Changes to an antibody Fv against the UvrC GIY-YIG domain

The starting design was an antibody Fv that could not be placed with confidence on its target, the GIY-YIG domain of UvrABC system protein C from Coxiella burnetii. All structures and effects on binding described here came from computation, not from experiment.

Target: TGSGVYQIQDAQGKVIYVGKARNLQKRVSSYFRRQLDSKTQAMMAQVQSIQTTITRNENEALLLEASFIKQFRPRYNV

Starting design: VH: QVQLVQSGAEVKKPGASVKVSCKAFGYTFTNSNIHWVRQAPGQGLEWVGWIFPHLSITNYAQKFQGRVTMTRDTSISTAYMELSRLRSDDTAVYYCARALPFKFYLDIWGQGTMVTVSS VL: DIQMTQSPSSVSASVGDRVTIACRASESVYSYLNWYQQRPGKAPQLLIYAASTLQSGVPSRFSGSGSGTDFTLTINSLQPEDFATYYCQQSNNLPLTFGGGTKLEIK

This is the structural model for those sequences.
Amino acid sequence: TGSGVYQIQDAQGKVIYVGKARNLQKRVSSYFRRQLDSKTQAMMAQVQSIQTTITRNENEALLLEASFIKQFRPRYNV
Amino acid sequence: QVQLVQSGAEVKKPGASVKVSCKAFGYTFTNSNIHWVRQAPGQGLEWVGWIFPHLSITNYAQKFQGRVTMTRDTSISTAYMELSRLRSDDTAVYYCARALPFKFYLDIWGQGTMVTVSS
Amino acid sequence: DIQMTQSPSSVSASVGDRVTIACRASESVYSYLNWYQQRPGKAPQLLIYAASTLQSGVPSRFSGSGSGTDFTLTINSLQPEDFATYYCQQSNNLPLTFGGGTKLEIK
Repeated sequence: TGSGVYQIQDAQGKVIYVGKARNLQKRVSSYFRRQLDSKTQAMMAQVQSIQTTITRNENEALLLEASFIKQFRPRYNV
Repeated sequence: QVQLVQSGAEVKKPGASVKVSCKAFGYTFTNSNIHWVRQAPGQGLEWVGWIFPHLSITNYAQKFQGRVTMTRDTSISTAYMELSRLRSDDTAVYYCARALPFKFYLDIWGQGTMVTVSS
Repeated sequence: DIQMTQSPSSVSASVGDRVTIACRASESVYSYLNWYQQRPGKAPQLLIYAASTLQSGVPSRFSGSGSGTDFTLTINSLQPEDFATYYCQQSNNLPLTFGGGTKLEIK
């Protein structure tokens, strides 16, 4: 897949993380590995769903990511 | 009601291929993974692989690599498993089963599809 | 691959008995251990995930314990509907692997 933004949501539908990727399929696939750092493991324990938005390029993904972080203030984004 | 409904039994000759379907009801198909697990007659359970339908991300057990293909059609909430170059020891009931994203326990199972490979 | 060993391969028990089934992993799976019940002619059904968490709708007479390599499924006050084969499954690493099963017969 191409570039875009993904939103990770908990069981209540709350957005708990927003990320961007040059390749959404590759980035999301990495979360299926068990060898994740402790912060990522804690986040994955709460996940219910993932939403994705494909963008035309990486610059659009960057801008959209920033907008979603400001809007949702996700717990696991720094 | 959440359920997975599989296609009917198949009888195949060695060397043929089979494609089993698994239709999801009662939940958002793209919010979960579909695993495929088989059980030879009188035997235990063997994991074949899984697909994440939203992005078509797949992972196959090594023994099936090169012979199995897992696909989906999100417009009809259906997953497929195709197994090629069939041999007699592929005779088994093939189950599809759901897991939530990043979970690897199988909370909803289809009814199973018997695939018989005989000459 | 992580090998899962169940014991016993079969057990006979009476209604009301307490039954214990063991599952051992060839390396640590931490708490990534699940249990399934398969009644004759039916698909498996999830009983327990994460070693000890009961799936919704599962009677409280079922419980799971253990961590690392050694795990136990316990059925307290056995009921006639508990006649089935039970499988453990590790979800620590791919490929997912199952124990060989334990057939529970009601005498």

Numbering runs sequentially along each chain and follows no antibody scheme. Binder residues are marked VH or VL, and the template is the best design at the start of each round.

1. The first round put tyrosine in place of both VH Phe52 in CDR-H2 and VH Phe104 in CDR-H3, neither of which had reliably assigned contacts. Predicted binding improved, and the pair entered the template. VH Tyr52 lay against target Phe32, while VH Tyr104 hydrogen-bonded to that residue's backbone and leaned on target Arg34. The added hydroxyls may have helped fix an orientation, although the two contributions could not be separated.

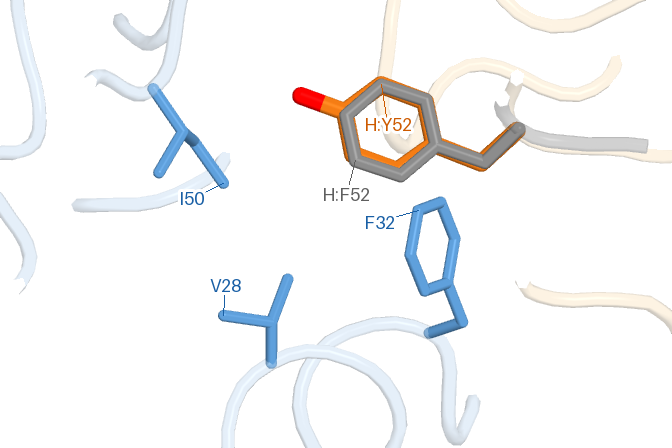
Tyrosine in place of VH Phe52 near target Val28, Phe32 and Ile50, with the old side chain gray, the new one orange and the target's residues blue. Only one of the repeated predictions is pictured each time, with dashes for its possible hydrogen bonds; the text goes by what most predictions agree on, which may be fewer bonds.

2. In CDR-L3, arginine went in place of VL Asn92, whose backbone bonded to target Arg34, and tyrosine in place of VL Leu94, which had no persistent contact. The variant was predicted to bind more strongly, and both changes were kept. VL Arg92 only grazed target Arg34 and Gln35, whereas VL Tyr94 bonded to the target's Phe32 backbone and packed against its Arg34. VH Asn33 also met target Phe32. The contacts pointed toward the tyrosine, but this round did not isolate it.

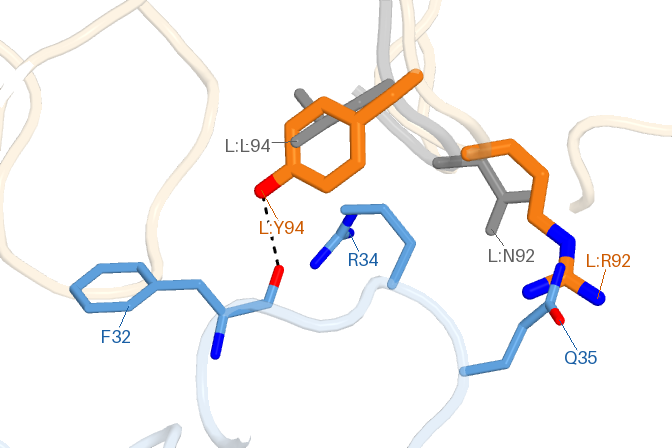
Arginine in place of VL Asn92 and tyrosine in place of VL Leu94, with target Phe32, Arg34 and Gln35.

3. Next came histidine in place of VH Lys103, which bonded to the backbone of target Ala45, and phenylalanine in place of VH Tyr104, which engaged target Phe32 and Arg34. With both changes, affinity was expected to hold about steady, and the template stood. VH His103 bonded to the backbone of target Met44 and Val47, while VH Phe104 rested on target Phe32 and Arg34 without a hydrogen bond. Gains and losses may have cancelled.

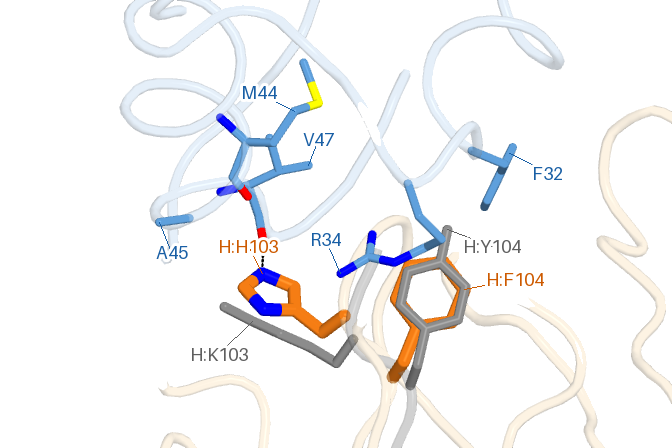
Histidine in place of VH Lys103 and phenylalanine in place of VH Tyr104, with target Phe32, Arg34, Met44, Ala45 and Val47.

4. Tryptophan was tried in place of VL Tyr32, a CDR-L1 residue hydrogen-bonded to target Gln41. Predicted affinity probably went down, so the tyrosine stayed. The indole lay against target Gln41 without forming the bond, suggesting that a larger ring was a poor exchange for a hydroxyl beside this polar amide.

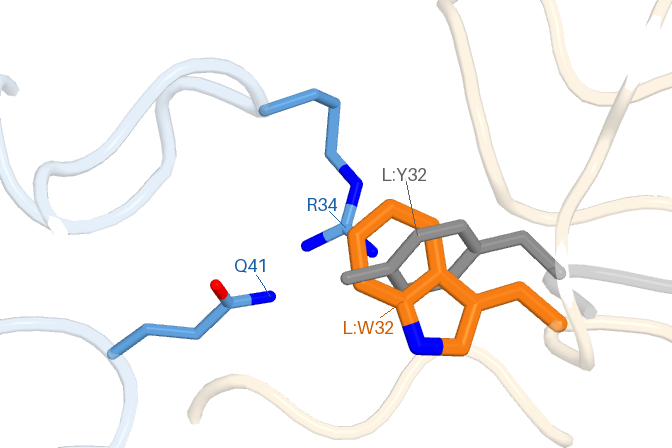
Tryptophan in place of VL Tyr32, with target Arg34 and Gln41.

5. Aspartate went in place of VL Arg92, which had only brushed target Arg34 and Gln35. For modelled binding the change was detrimental, and it was dropped. VL Asp92 formed a salt bridge with target Arg34, and VL Tyr30 also engaged that arginine, but VH Tyr104, VL Ser91 and VL Tyr94 lost their contacts with it. The short carboxylate side chain may have drawn the arginine out of a better arrangement against the rings.

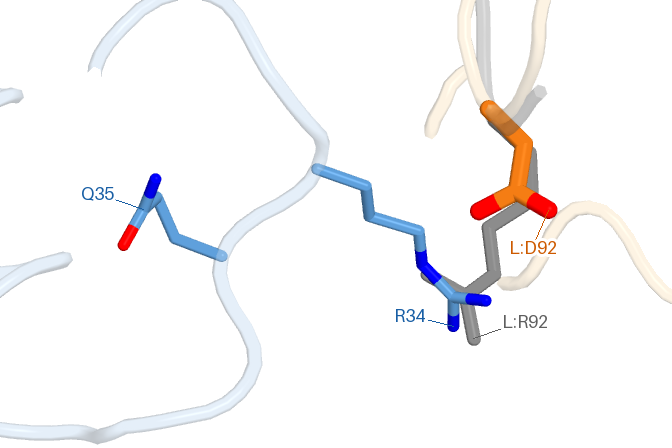
Aspartate in place of VL Arg92, with target Arg34 and Gln35.

6. Histidine was put in place of VH Ile57, which sat in CDR-H2 against the target's helical residues Gln25, Val28 and Ser29. Relative to the template, this was computed to strongly disfavor complex formation, and it was discarded. The Fv no longer had a dependable position, so new contacts could not be read. A flat, polar ring presumably fitted the helix less well than a branched hydrocarbon.

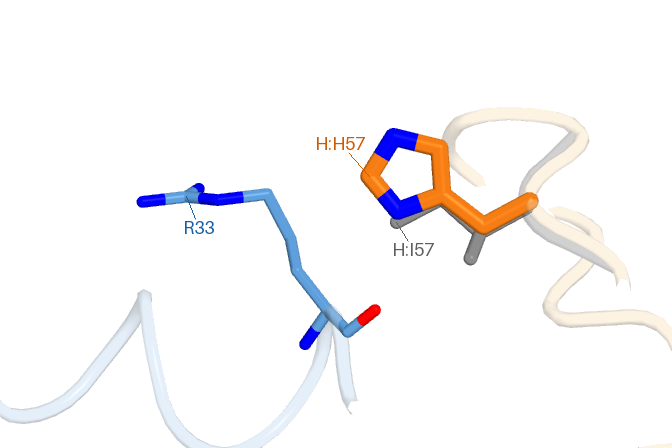
Histidine in place of VH Ile57, with target Arg33 and the old binder superimposed on the new pose.

7. Valine went in place of VL Tyr94, which bonded to the backbone of target Phe32 and flanked target Arg34. Predicted binding worsened, and the tyrosine was retained. Valine made no lasting contact, and VH Tyr104 also lost its hydrogen bond and its packing against those target residues. The two tyrosines appeared to support each other, in an arrangement that a short aliphatic side chain could not sustain.

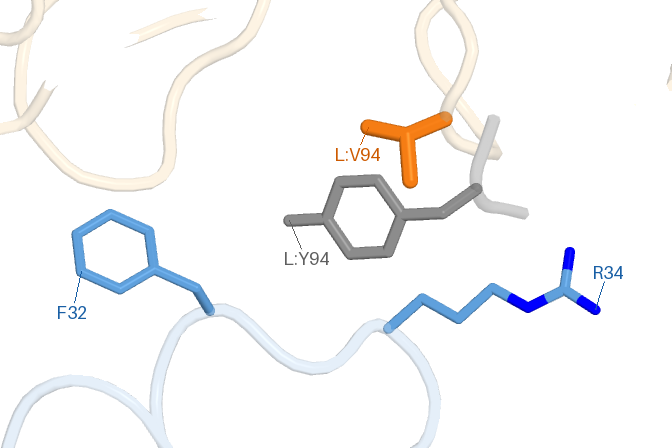
Valine in place of VL Tyr94, with target Phe32 and Arg34.

8. This round combined isoleucine in place of VH His54 with threonine in place of VH Ile57. The histidine had bonded to the target's Thr52 and Ile50 backbone, while VH Ile57 had covered the helix around target Val28. The variant was predicted to bind far less strongly and was set aside. No trustworthy pose remained, and the cause could have been the lost hydrogen bonds, poorer packing on the helix, or both.

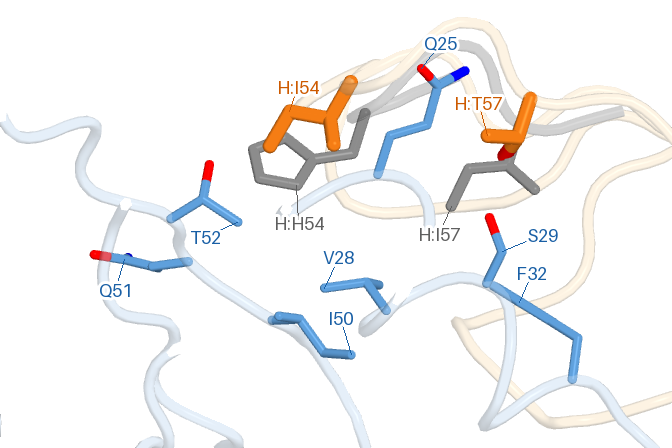
Isoleucine in place of VH His54 and threonine in place of VH Ile57, with target Gln25, Val28, Ser29, Phe32, Ile50, Gln51 and Thr52.

9. Glutamine was tried in place of VH Ile57, the contact for target Gln25, Val28 and Ser29. With this change, affinity was expected to fall steeply, and the template kept its isoleucine. The complex again could not be modelled with confidence. Glutamine had ample reach, so its polarity and flexibility were the likelier problems.

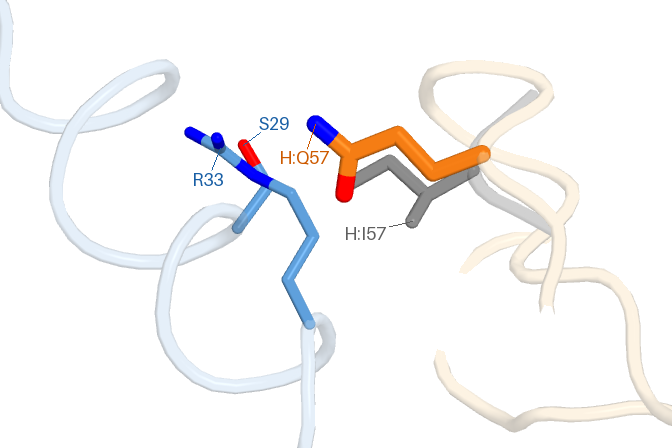
Glutamine in place of VH Ile57, with target Ser29 and Arg33 and the old binder superimposed on the new pose.

10. Tyrosine went in place of VL Arg92, at the fringe of target Arg34 and Gln35. Predicted affinity stayed about the same, and the change was not adopted. VL Tyr92 bonded to target Arg34 through its main chain, while VH Tyr104 lost its bond to target Phe32. The new ring itself seemed to add little.

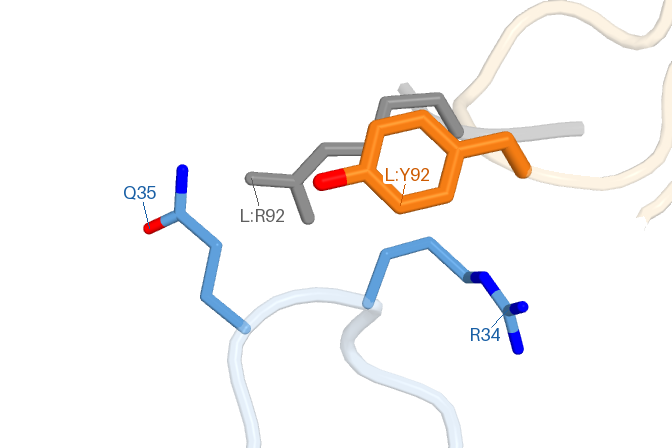
Tyrosine in place of VL Arg92, with target Arg34 and Gln35.

11. Serine was put in place of VL Tyr30, a CDR-L1 residue with no consistent hold on the target. For predicted binding this was beneficial, and it joined the template. The serine made no regular contact either, so the contacts did not explain the gain.

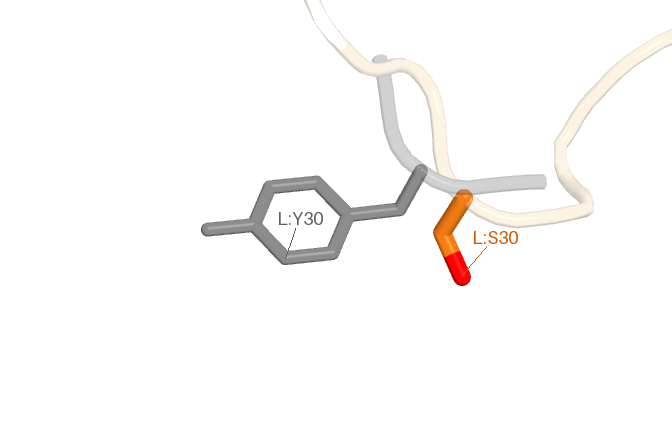
Serine in place of VL Tyr30, with no target residue near enough to be drawn.

12. Glycine went in place of VH Ile57, removing the side chain that lay on target Gln25, Val28 and Ser29. Relative to the template, it sharply disfavored the modelled complex and was rejected. Once more no reliable pose emerged. Since glycine added neither bulk nor a polar group, the simplest reading of all the changes here was that the isoleucine's own packing helped anchor the Fv.

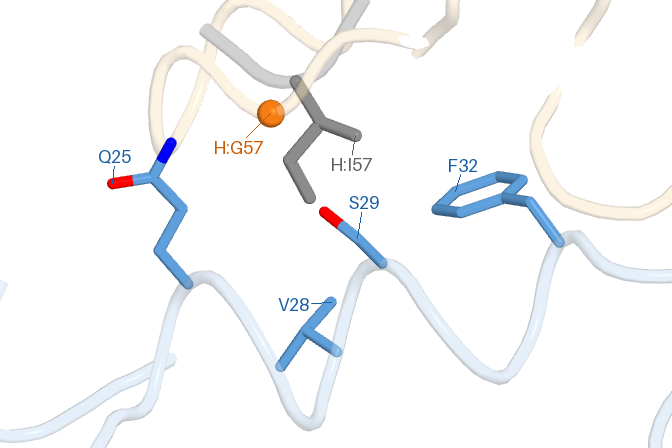
Glycine in place of VH Ile57, with target Gln25, Val28, Ser29 and Phe32.

13. Glutamate was tried in place of VL Arg92, which by now bonded to target Arg34 through both its main chain and its side chain. Predicted binding roughly held, and the arginine stayed. VL Glu92 kept the main-chain bond but formed no salt bridge, while VH His54 lost its bond to target Ile50 and VH Leu55 its contact with target Thr52. Negative charge alone thus seemed not to explain the aspartate result, though the template had since lost VL Tyr30.

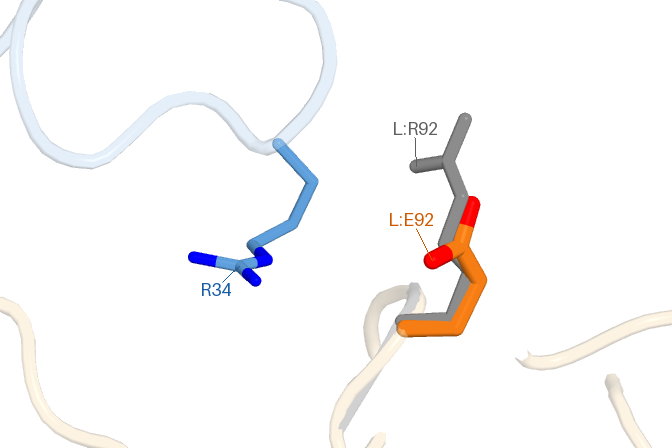
Glutamate in place of VL Arg92, with target Arg34.

14. Threonine went in place of VH Asn31, which rested on the target's strand residue Ser49 from CDR-H1. The variant was computed to bind more strongly and became the template. VH Thr31 touched the same serine, and some contacts elsewhere lapsed, including that of VH Phe102 with target Tyr31. The contacts gave no clear reason for the improvement.

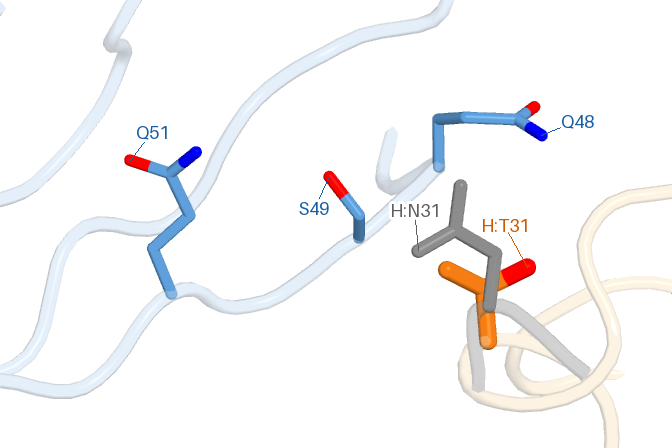
Threonine in place of VH Asn31, with target Gln48, Ser49 and Gln51.

15. Leucine in place of VH His54 was paired with threonine in place of VH Pro101 in CDR-H3. The histidine had bonded to target Ile50 and Thr52, and the proline had lain against target Gln48. With this pair, affinity was expected to fall, and neither change was kept. VH Leu54 met target Ile50 without hydrogen bonding, and VH Thr101 only skimmed target Val47, Gln48 and Ile50. Losing the histidine's bonds was a plausible cost, but either change could have been responsible.

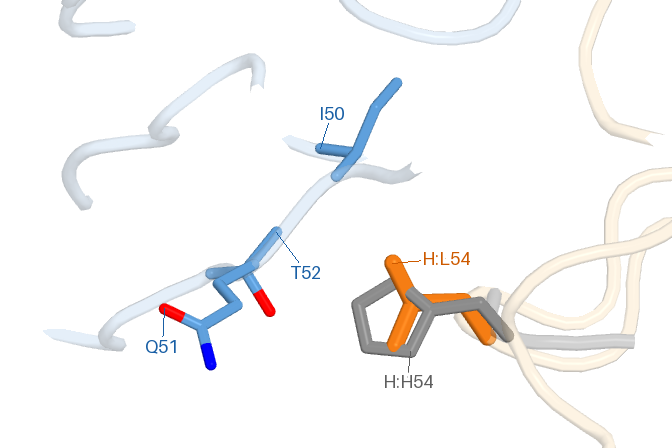
Leucine in place of VH His54, with target Ile50, Gln51 and Thr52.

16. Leucine was put in place of VH Pro101, whose packing partner was target Gln48. Predicted affinity went up, and the change was kept. VH Leu101 spread across target Phe32, Val47, Gln48, Ser49 and Ile50. VH Leu55 and VH Phe102 regained target Thr52 and Tyr31, respectively, and the VH Ser56 backbone bonded to target Gln25, although VH Asn33 left target Phe32. The larger nonpolar side chain probably filled a hydrophobic space between helix and strand that proline could not reach.

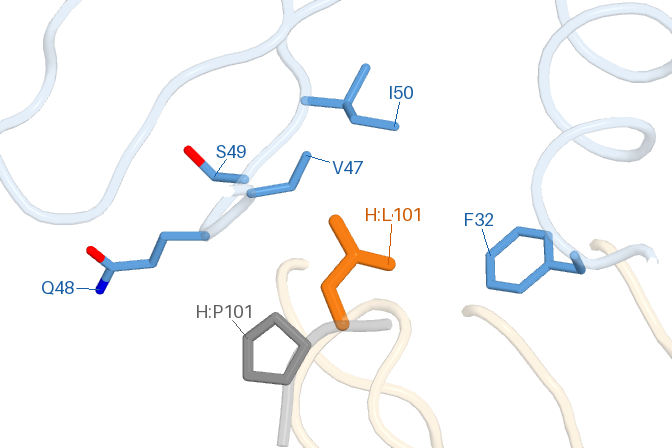
Leucine in place of VH Pro101, with target Phe32, Val47, Gln48, Ser49 and Ile50.

The best design carried Thr31, Tyr52, Leu101 and Tyr104 in VH, and Ser30, Arg92 and Tyr94 in VL. It was predicted to bind far better than the starting design, with a confidently modelled interface.

Final design: VH: QVQLVQSGAEVKKPGASVKVSCKAFGYTFTTSNIHWVRQAPGQGLEWVGWIYPHLSITNYAQKFQGRVTMTRDTSISTAYMELSRLRSDDTAVYYCARALLFKYYLDIWGQGTMVTVSS VL: DIQMTQSPSSVSASVGDRVTIACRASESVSSYLNWYQQRPGKAPQLLIYAASTLQSGVPSRFSGSGSGTDFTLTINSLQPEDFATYYCQQSRNYPLTFGGGTKLEIK

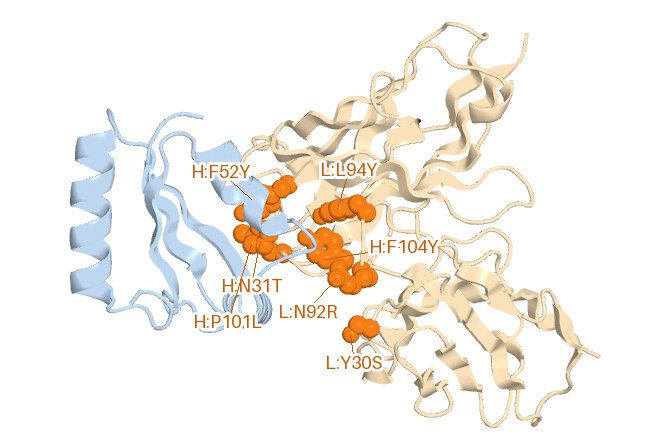
The whole final complex, with the target pale blue, the binder pale orange and the side chains that differ from the start as orange spheres.

The predictions favored a binder that covered the target's hydrophobic patch around Phe32 with aromatic and aliphatic side chains. VH Trp50 and VH Tyr52 lay on that ring, while VH Leu101 and VH Phe102 extended the cover toward target Val47 and Ile50. On the target helix at Val28 they favored isoleucine at VH 57, and every replacement tried there left the pose undefined.

Around this core, they favored side chains able to hydrogen-bond: tyrosines at VL 94 and VH 104 beside target Arg34, and, less certainly, VH His54 at target Thr52 and VL Tyr32 at target Gln41. Serine at VL 30 and threonine at VH 31 were preferred for unclear reasons, while VL 92 accepted arginine, tyrosine or glutamate. The changes to avoid, by these predictions, were polar residues or glycine at VH 57, a short aliphatic residue at VL 94, and aspartate at VL 92, whose salt bridge came with a loss of existing packing around target Arg34.